Antibody substitutions against a Nocardia DUF397 protein

The target is a DUF397 domain-containing protein from Nocardia: MAVYDVPASNGKKRENRFAFRHSGKVYSIPKTPYLSGKASKFIKDNQEDTSHANLTRGIIEIECPTAADAVWEMDDEQIVNIAEAWFEASGFSAGESEGSSDS

The starting antibody Fv, numbered sequentially along each chain, is: VH: QVQLQESGPGLVKPSETLSLTCTVSGFLDLFDEFSWIRQPPGKGLEWIGYISLNGKTRFHSPLKSRVTISVDTSKNQFSLKLSSVTAADTAVYYCAKSGWIFLGNRYISRGFDYWGQGTLVTVSS VL: DIQMTQSPSSLSASVGDRVTITCRASENIYDNLAWYQQKQGKAPKLLLYAADNLEDGVPSRFSGSGSGTDYTLTISSLQPEDFATYFCQHGDFRGFTFGQGTKLEIK

Structure prediction before any mutation:
């Protein structure tokens, strides 16, 4: 019986990550196309019943557990600003580097 | 559930400033974006600009120099000021809410899912 | 600003016909496209968002397709209540732009 080896996630590549700084520390999460299955399930289960700020906090905690204290220290406006930057970076980068990797 | 209602004068003299208010009711999110959109009689829709509840703005480039959009979060109101109006600014003015949703892992525009009823503003001597 | 070019500007069709309206963006809009129906004297009503996602309460005869710069609204079997003007609209963090509209008349 052959065992298929799952390739490493492209979400770990530096160009597919989004980074932010809070209180001198840098945190990183995948850009949205590269979110983990846990984050995707969290979004599916919660996005209709949770504010955008709290949805964002939950996603960041899943993808970067060391950021948990930071995202709950920040107010909602700070979190919304992070989310805006993250979504903007994510919406225009997906798929553009994939064509070059064929060579 | 969100509801929006436009208010303001229906008649404005040329060269003066058009001023409208949109009152929003229902549950609001700081990430929500509230737009002004206009429609001259018999013509299409033109997006004027938006403001978020935290005060971030973006405007349709040709109108940008004449447009101010502001928010009063204590009253759940946002307003439009359009300066130096001419007859070309005669239109029905709408306020509308747009939002964002994850579809799978893509975060994408939900469109304008809530609209006010619209208010006609006539620019006339 | 992104420009949206919609065609045709008007058309006439019979009840039961398949109707197609197209919308072209000046650059890739990554499926950030919505379609609206507007009846005379009323605010626009959202039909579809994200190119092909049907808004709740909209009949299944409405569908959307396309990607990149080229998008299409289809009404598979035209009904009398579908007499209206239709708009496509791009919207993302860069702002919002409407197509010029398509007036649909039913013969």
């Amino acid at each position: 019986m052959a065992v298929y080896d799952v390739p490493a996630s492209n979400g770990k590549k530096r160009e597919n990550r989004f980074a932010f700084r809070h209180s001198g520390k840098v945190y990183s999460i995948p850009k949205t196309p590269y979110l983990s299955g846990k984050a995707s399930k969290f979004i599916k289960d919660n996005q209709e019943d949770t504010s955008h700020a709290n949805l964002t906090r939950g996603i960041i905690e899943i993808e970067c557990p060391t950021a948990a204290d930071a995202v709950w220290e920040m107010d909602d406006e700070q979190i919304v600003n992070i989310a805006e930057a993250w979504f903007e970076a994510s919406g225009f980068s997906a798929g553009e580097s994939e064509g070059s990797s064929d060579s | 559930q969100v509801q929006l209602q436009e208010s303001g004068p229906g008649l404005v003299k040329p060269s003066e400033t058009l001023s409208l208010t949109c009152t929003v009711s229902g549950f609001l999110d700081l990430f929500d974006e509230f737009s002004w959109i206009r429609q001259p009689p018999g013509k299409g829709l033109e997006w004027i600009g938006y403001i978020s509840l935290n005060g971030k703005t973006r405007f349709h480039s040709p109108l940008k120099s004449r447009v101010t959009i502001s928010v009063d979060t204590s009253k759940n109101q946002f307003s439009l000021k359009l300066s130096s109006v001419t007859a070309a600014d005669t239109a029905v003015y709408y306020c509308a809410k747009s939002g964002w949703i994850f579809l799978g892992n893509r975060y994408i525009s939900r469109g304008f899912d809530y609209w006010g009823q619209g208010t006609l503003v006539t620019v006339s001597s | 600003d992104i420009q949206m070019t919609q065609s045709p500007s008007s058309l006439s069709a019979s009840v039961g016909d398949r109707v197609t309206i197209t919308c072209r963006a000046s650059e890739n809009i990554y499926d950030n496209l919505a379609w609206y129906q507007q009846k005379q004297g009323k605010a626009p009503k959202l039909l579809l968002y994200a190119a092909d996602n049907l808004e709740d309460g909209v009949p299944s005869r409405f569908s959307g397709s396309g990607s990149g710069t080229d998008y299409t609204l289809t009404i598979s079997s035209l009904q009398p209540e579908d007499f209206a003007t239709y708009f496509c609209q791009h919207g993302d963090f860069r702002g919002f732009t409407f197509g010029q509209g398509t007036k649909l008349e039913i013969k």

Every structure and binding effect described here, however plausible, is computed and has not been measured.

The first candidate changes heavy asparagine 54 to serine and heavy tyrosine 107 to glutamate. With both included, the antibody is predicted to underperform the starting design. Asn54 lies against target Glu77, while Tyr107 hydrogen bonds to target His52 and rests against it and Phe87. The variant has no reliable pose, so the loss cannot be assigned to either substitution.

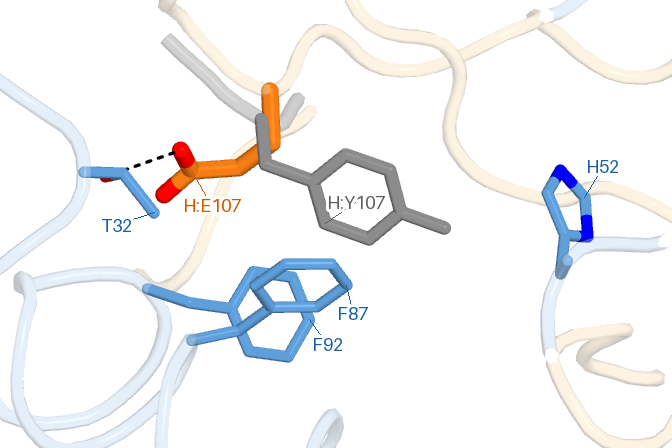
Heavy tyrosine 107 to glutamate near target His52 and Phe87, with the old side chain gray, the new one orange and target residues blue. These views use one predicted model apiece and draw its polar contacts as dashes; a bond that most other predictions lack is treated as absent in the text.

Changing heavy phenylalanine 31 to tyrosine sends predicted binding down. This CDR-H1 ring sits against target His52, Val80 and Phe87, a largely nonpolar setting that may have little room for a hydroxyl. The tyrosine variant cannot be placed with confidence, so that remains an inference.

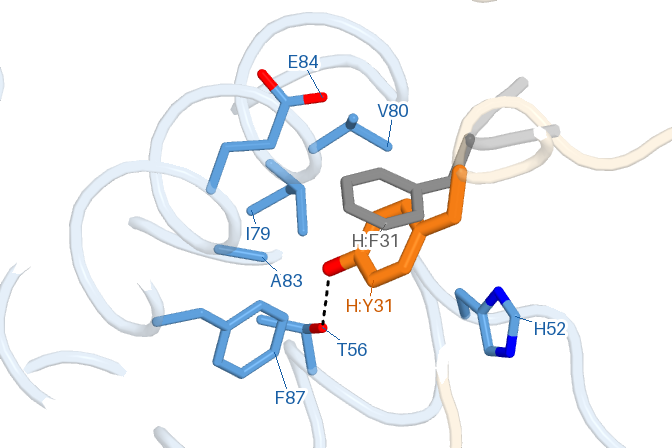
Heavy phenylalanine 31 to tyrosine, with target His52, Val80 and Phe87.

According to the model, heavy leucine 30 to serine together with heavy asparagine 54 to glycine increases binding. Leu30 leans on target Asp76 and Val80, whereas serine hydrogen bonds to Asp76, a natural partner for a hydroxyl. Gly54 all but leaves target Glu77. Elsewhere, heavy Phe31 trades target Phe87 for Ala53, heavy Asn105 reaches target Leu35, and heavy Tyr107 loses its hydrogen bond. Both substitutions carry forward, making this the current lead.

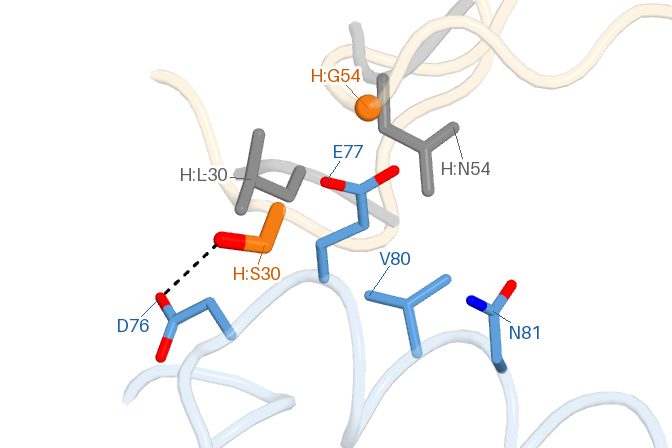
Heavy leucine 30 to serine and asparagine 54 to glycine, with target Asp76, Glu77 and Val80.

For the reversion of heavy serine 30 to leucine, the predicted direction of binding is downward. Leucine regains target Val80 but cannot hydrogen bond to Asp76, and the pose shifts. Because heavy Gly54 stays, this comparison shows that serine contributes in its own right, probably by satisfying the carboxylate.

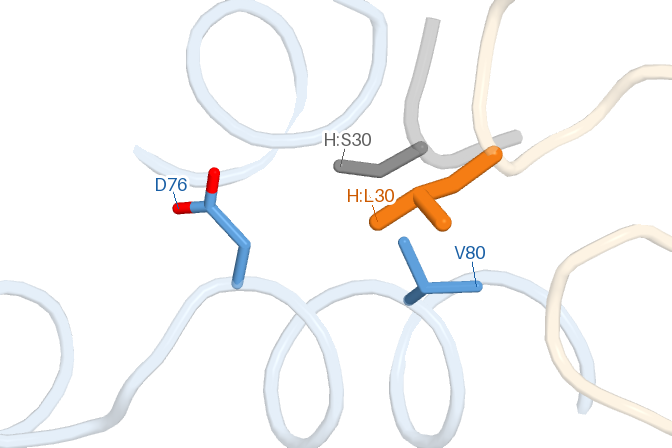
Heavy serine 30 to leucine, with target Asp76 and Val80.

Heavy tyrosine 50 to glycine plus heavy isoleucine 101 to leucine, compared with the current lead, is predicted to reduce affinity. Neither residue at position 50 makes a lasting target contact, and Leu101 only grazes the target Gln47 that isoleucine lies against. The pose moves. Removing a large ring might unsettle the neighboring loops, but the two effects cannot be separated.

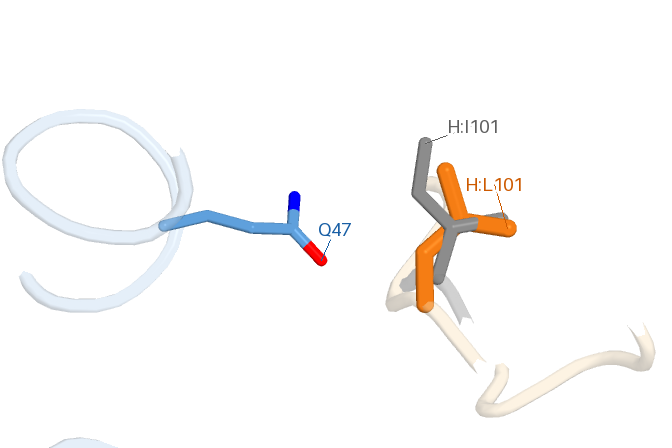
Heavy isoleucine 101 to leucine, with target Gln47.

Heavy tyrosine 107 to methionine gives what is predicted to be an equivalent binder. Methionine keeps target Phe87 but drops His52, and heavy Phe102 loses Phe87 as the pose adjusts. A flexible hydrophobic side chain apparently suffices at this CDR-H3 position, though the current lead keeps tyrosine.

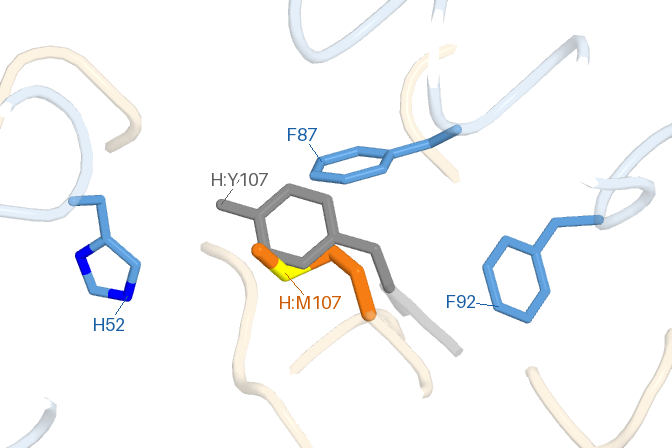
Heavy tyrosine 107 to methionine, with target His52 and Phe87.

With heavy phenylalanine 31 changed to aspartate, the antibody is expected to fall far short of the current lead. The ring now covers target His52, Ala53, Val80 and Ala83. The variant yields no dependable pose, but a short, charged side chain would leave that patch unfilled and be costly to bury.

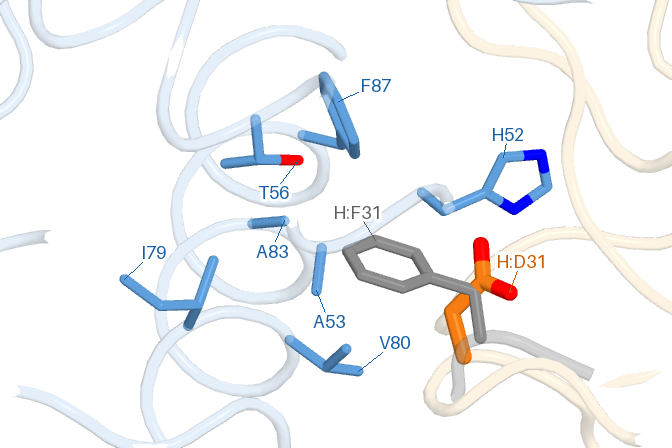
Heavy phenylalanine 31 to aspartate, with target His52, Ala53, Val80 and Ala83.

On changing heavy phenylalanine 31 to glutamate, predicted binding drops sharply. Again the complex cannot be modelled reliably. An extra methylene does not rescue the acid, which suggests that reach alone is not what the target's helical surface requires.

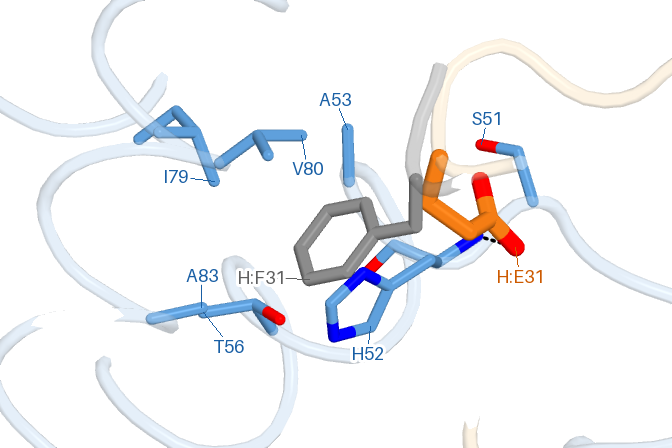
Heavy phenylalanine 31 to glutamate, with target His52, Ala53, Val80 and Ala83.

In the model, heavy aspartate 29 to glycine combined with light tyrosine 30 to leucine greatly decreases binding. Asp29 hydrogen bonds to both the backbone and side chain of target His52, while light Tyr30 touches target Ser97. Glycine has no side chain to make those bonds, a plausible cause, but the pose is uncertain and the substitutions come as a pair.

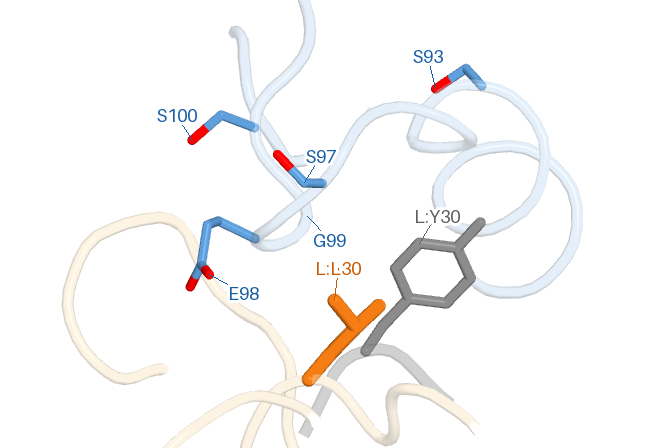
Light tyrosine 30 to leucine, with target Ser93 and Ser97.

For heavy phenylalanine 31 to glutamine, computed binding heads steeply downward. No trustworthy pose emerges to replace the ring's contacts. Since glutamine is neutral, charge cannot be the whole problem at this position, and polarity or the missing ring probably matters too.

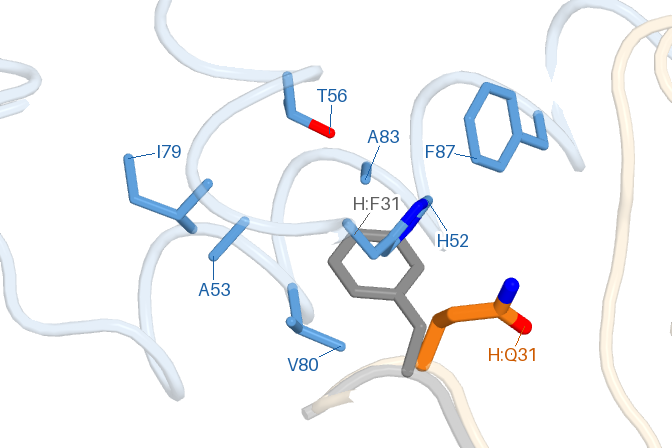
Heavy phenylalanine 31 to glutamine, with target His52, Ala53, Val80 and Ala83.

Heavy serine 30 to lysine is predicted to leave affinity far below that of the current lead. A salt bridge to target Asp76 might seem likely, but lysine lies against Val80 instead. The Asp76 hydrogen bond goes, the pose shifts, and heavy Phe31 loses target Ala53. Taken with leucine, this suggests that the site suits a small hydrogen bond donor.

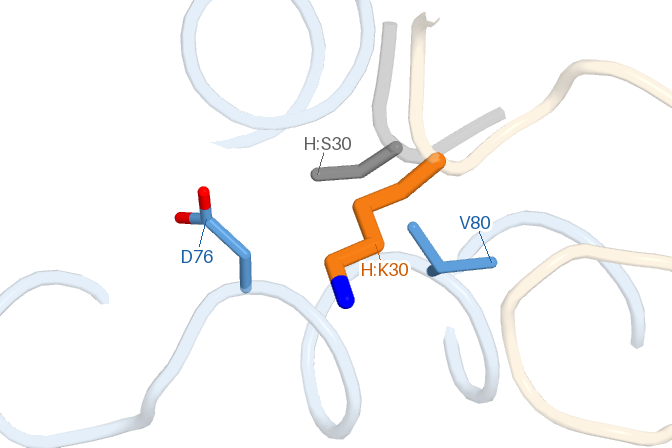
Heavy serine 30 to lysine, with target Asp76 and Val80.

Heavy asparagine 105 to isoleucine makes an impaired binder, by prediction. Asparagine touches target Leu35 and hydrogen bonds to Ser40. Isoleucine contacts Pro33, Leu35 and Ser40 but cannot make that bond. Although heavy Tyr107 recovers its bond to target His52, the broader packing seems not to repay the lost polar interaction.

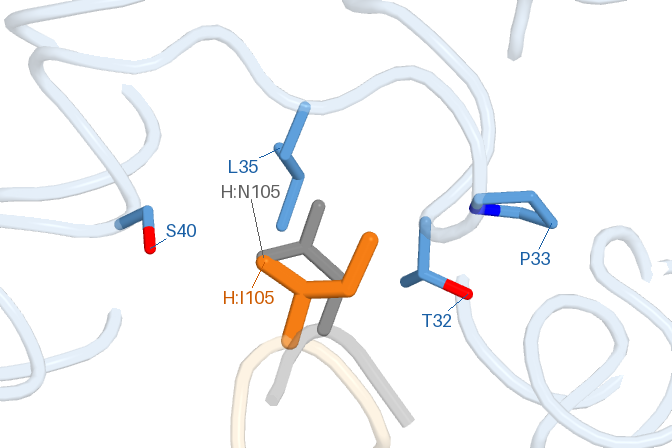
Heavy asparagine 105 to isoleucine, with target Pro33, Leu35 and Ser40.

When heavy phenylalanine 31 to tyrosine is tried on the current lead, the antibody is predicted to underperform it by a wide margin. Tyrosine keeps target His52, Val80 and Ala83, swaps Ala53 for Phe87, and hydrogen bonds to Thr56. However, the pose shifts and heavy Ser30 loses target Asp76 altogether. Accommodating the hydroxyl may come at the neighbor's expense.

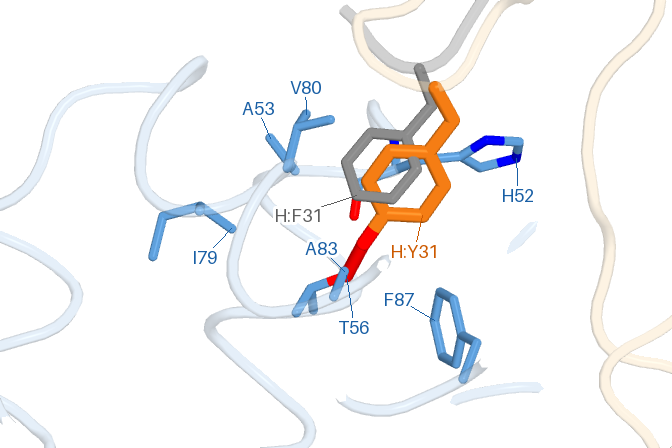
Heavy phenylalanine 31 to tyrosine, with target His52, Thr56, Val80, Ala83 and Phe87.

With light tyrosine 30 changed to aspartate, predicted binding stays about where it is. The contact with target Ser97 gives way to glancing ones with Gly91 and Ser93, and heavy Arg58 picks up Ser97 in a shifted pose. This CDR-L1 position seems to contribute little, and the substitution is not kept.

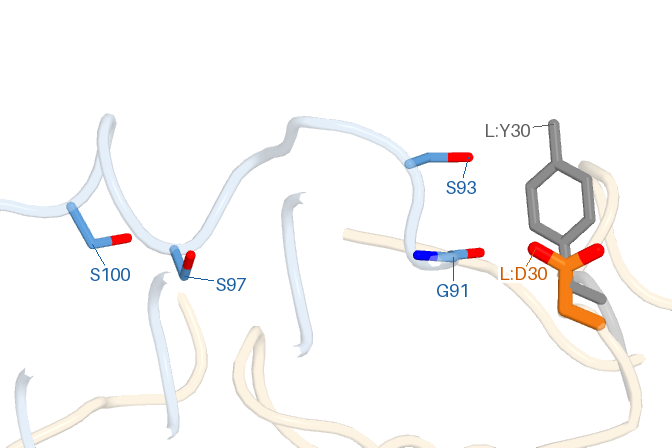
Light tyrosine 30 to aspartate, with target Gly91, Ser93 and Ser97.

The model indicates that heavy glutamate 33 to arginine increases binding. Glu33 sits close to target Glu84, like charge against like, and arginine turns that repulsion into a salt bridge, the likely source of the gain. As the pose shifts, heavy Tyr107 regains its hydrogen bond to target His52 and heavy Trp100 loses its backbone bond to the same residue. Arg33 joins the current lead.

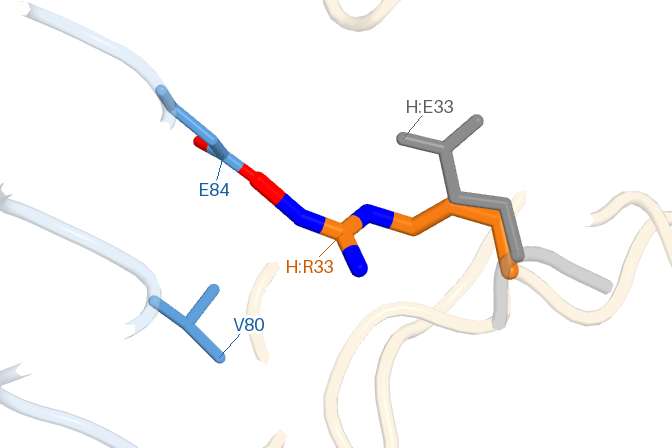
Heavy glutamate 33 to arginine, with target Val80 and Glu84.

For heavy phenylalanine 102 to tryptophan, the predicted direction is upward. Phenylalanine sits among target Ile43, Gln47, Leu55, Ile59 and Phe87. In an adjusted pose, tryptophan gives up Leu55 but adds Thr32, Leu35 and Trp86, keeping the backbone hydrogen bond to Gln47. The larger indole appears to fill this hydrophobic pocket more completely, and it becomes part of the current lead.

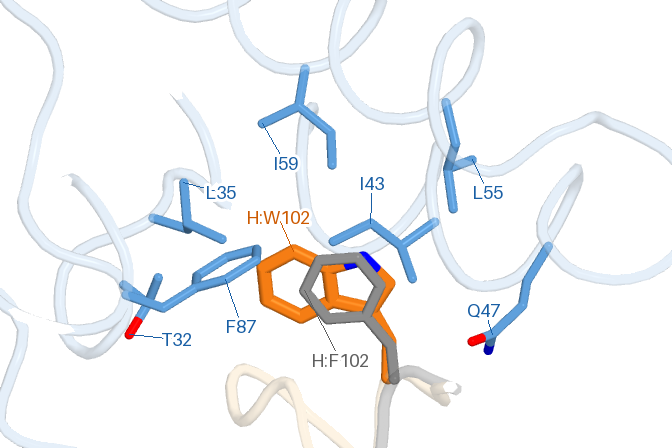
Heavy phenylalanine 102 to tryptophan, with target Thr32, Leu35, Ile43, Gln47, Leu55, Ile59 and Phe87.

Heavy isoleucine 101 to phenylalanine plus light arginine 94 to lysine is predicted to preserve the current lead's affinity. Either residue at heavy 101 only brushes target Gln47 and His52. Light Lys94 leaves target Ser93, contacts Glu96 and hydrogen bonds to the Ala94 backbone, as light Asp92 now does too. These bonds to a probably flexible target loop bring no net gain, and neither substitution is kept.

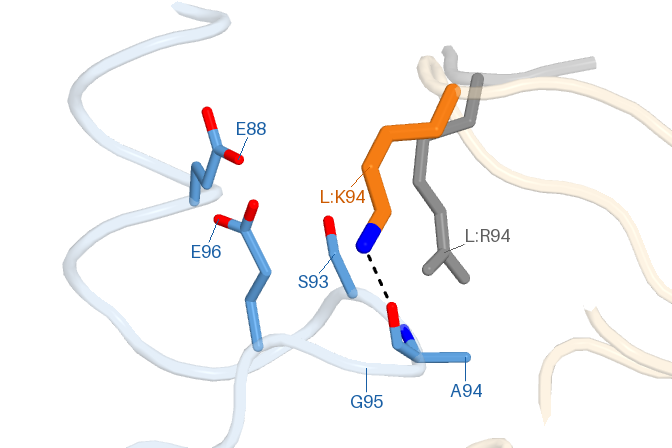
Light arginine 94 to lysine, with target Ser93, Ala94 and Glu96.

Heavy tryptophan 102 to phenylalanine with light phenylalanine 93 to tyrosine gives a severely impaired binder in the prediction. Heavy 102 regains target Leu55 but loses Thr32, Leu35, Gln47 packing and Trp86. Light 93 abandons target Glu84, Phe87 and Phe92 to hydrogen bond with Glu88. The reversion undoes a predicted gain, and the tyrosine may add to the cost, though it is never tested alone.

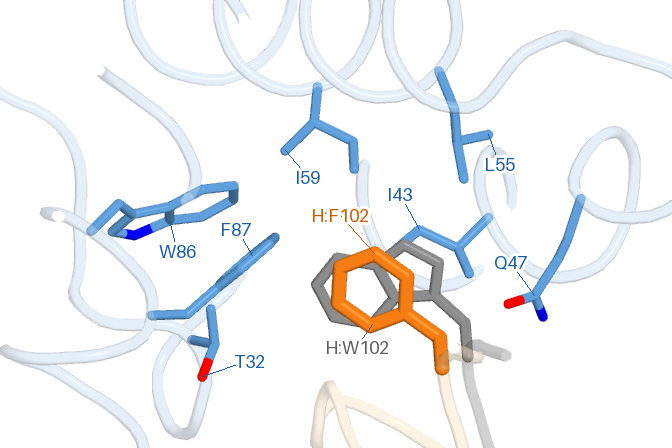
Heavy tryptophan 102 to phenylalanine, with target Thr32, Ile43, Leu55, Ile59, Trp86 and Phe87.

The best design carries heavy Ser30, Arg33, Gly54 and Trp102 with an unchanged light chain. It has a confidently modelled interface and is predicted to bind far better than the start: VH: QVQLQESGPGLVKPSETLSLTCTVSGFLDSFDRFSWIRQPPGKGLEWIGYISLGGKTRFHSPLKSRVTISVDTSKNQFSLKLSSVTAADTAVYYCAKSGWIWLGNRYISRGFDYWGQGTLVTVSS VL: DIQMTQSPSSLSASVGDRVTITCRASENIYDNLAWYQQKQGKAPKLLLYAADNLEDGVPSRFSGSGSGTDYTLTISSLQPEDFATYFCQHGDFRGFTFGQGTKLEIK

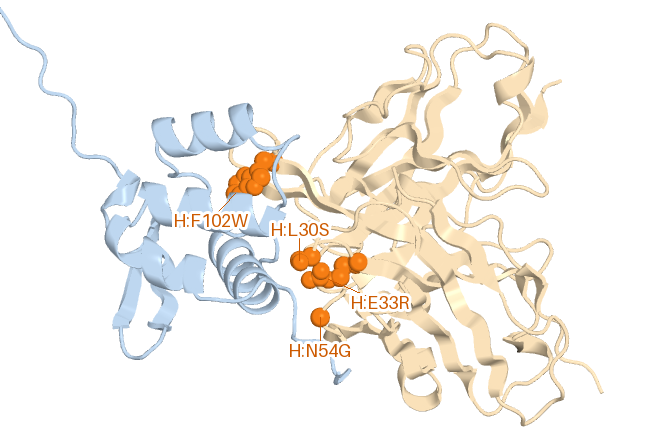
The final complex, with the target pale blue, the antibody pale orange and the side chains that differ from the start as orange spheres.

Against this target, the predictions favor two aromatic anchors: tryptophan at heavy 102 in the pocket lined by target Leu35, Ile43, Ile59, Trp86 and Phe87, and phenylalanine at heavy 31 against target His52, Ala53, Ile79, Val80 and Ala83. Around them they favor well-matched polar groups, with a small hydroxyl at heavy 30 for target Asp76, an amide at heavy 105 for target Ser40, and arginine at heavy 33, which shares target Glu84 with heavy Lys56. Heavy Asp29 on target His52 and light Phe93 on target Phe87 and Phe92 look worth keeping, though that evidence comes from paired substitutions. Heavy 107 tolerates methionine, and light 30 tolerates aspartate.

The predictions argue against polar or charged side chains at heavy 31, even tyrosine, and against longer ones such as leucine or lysine at heavy 30. They also disfavor an acid facing target Glu84, and trading the hydrogen bond at heavy 105 for hydrophobic contact.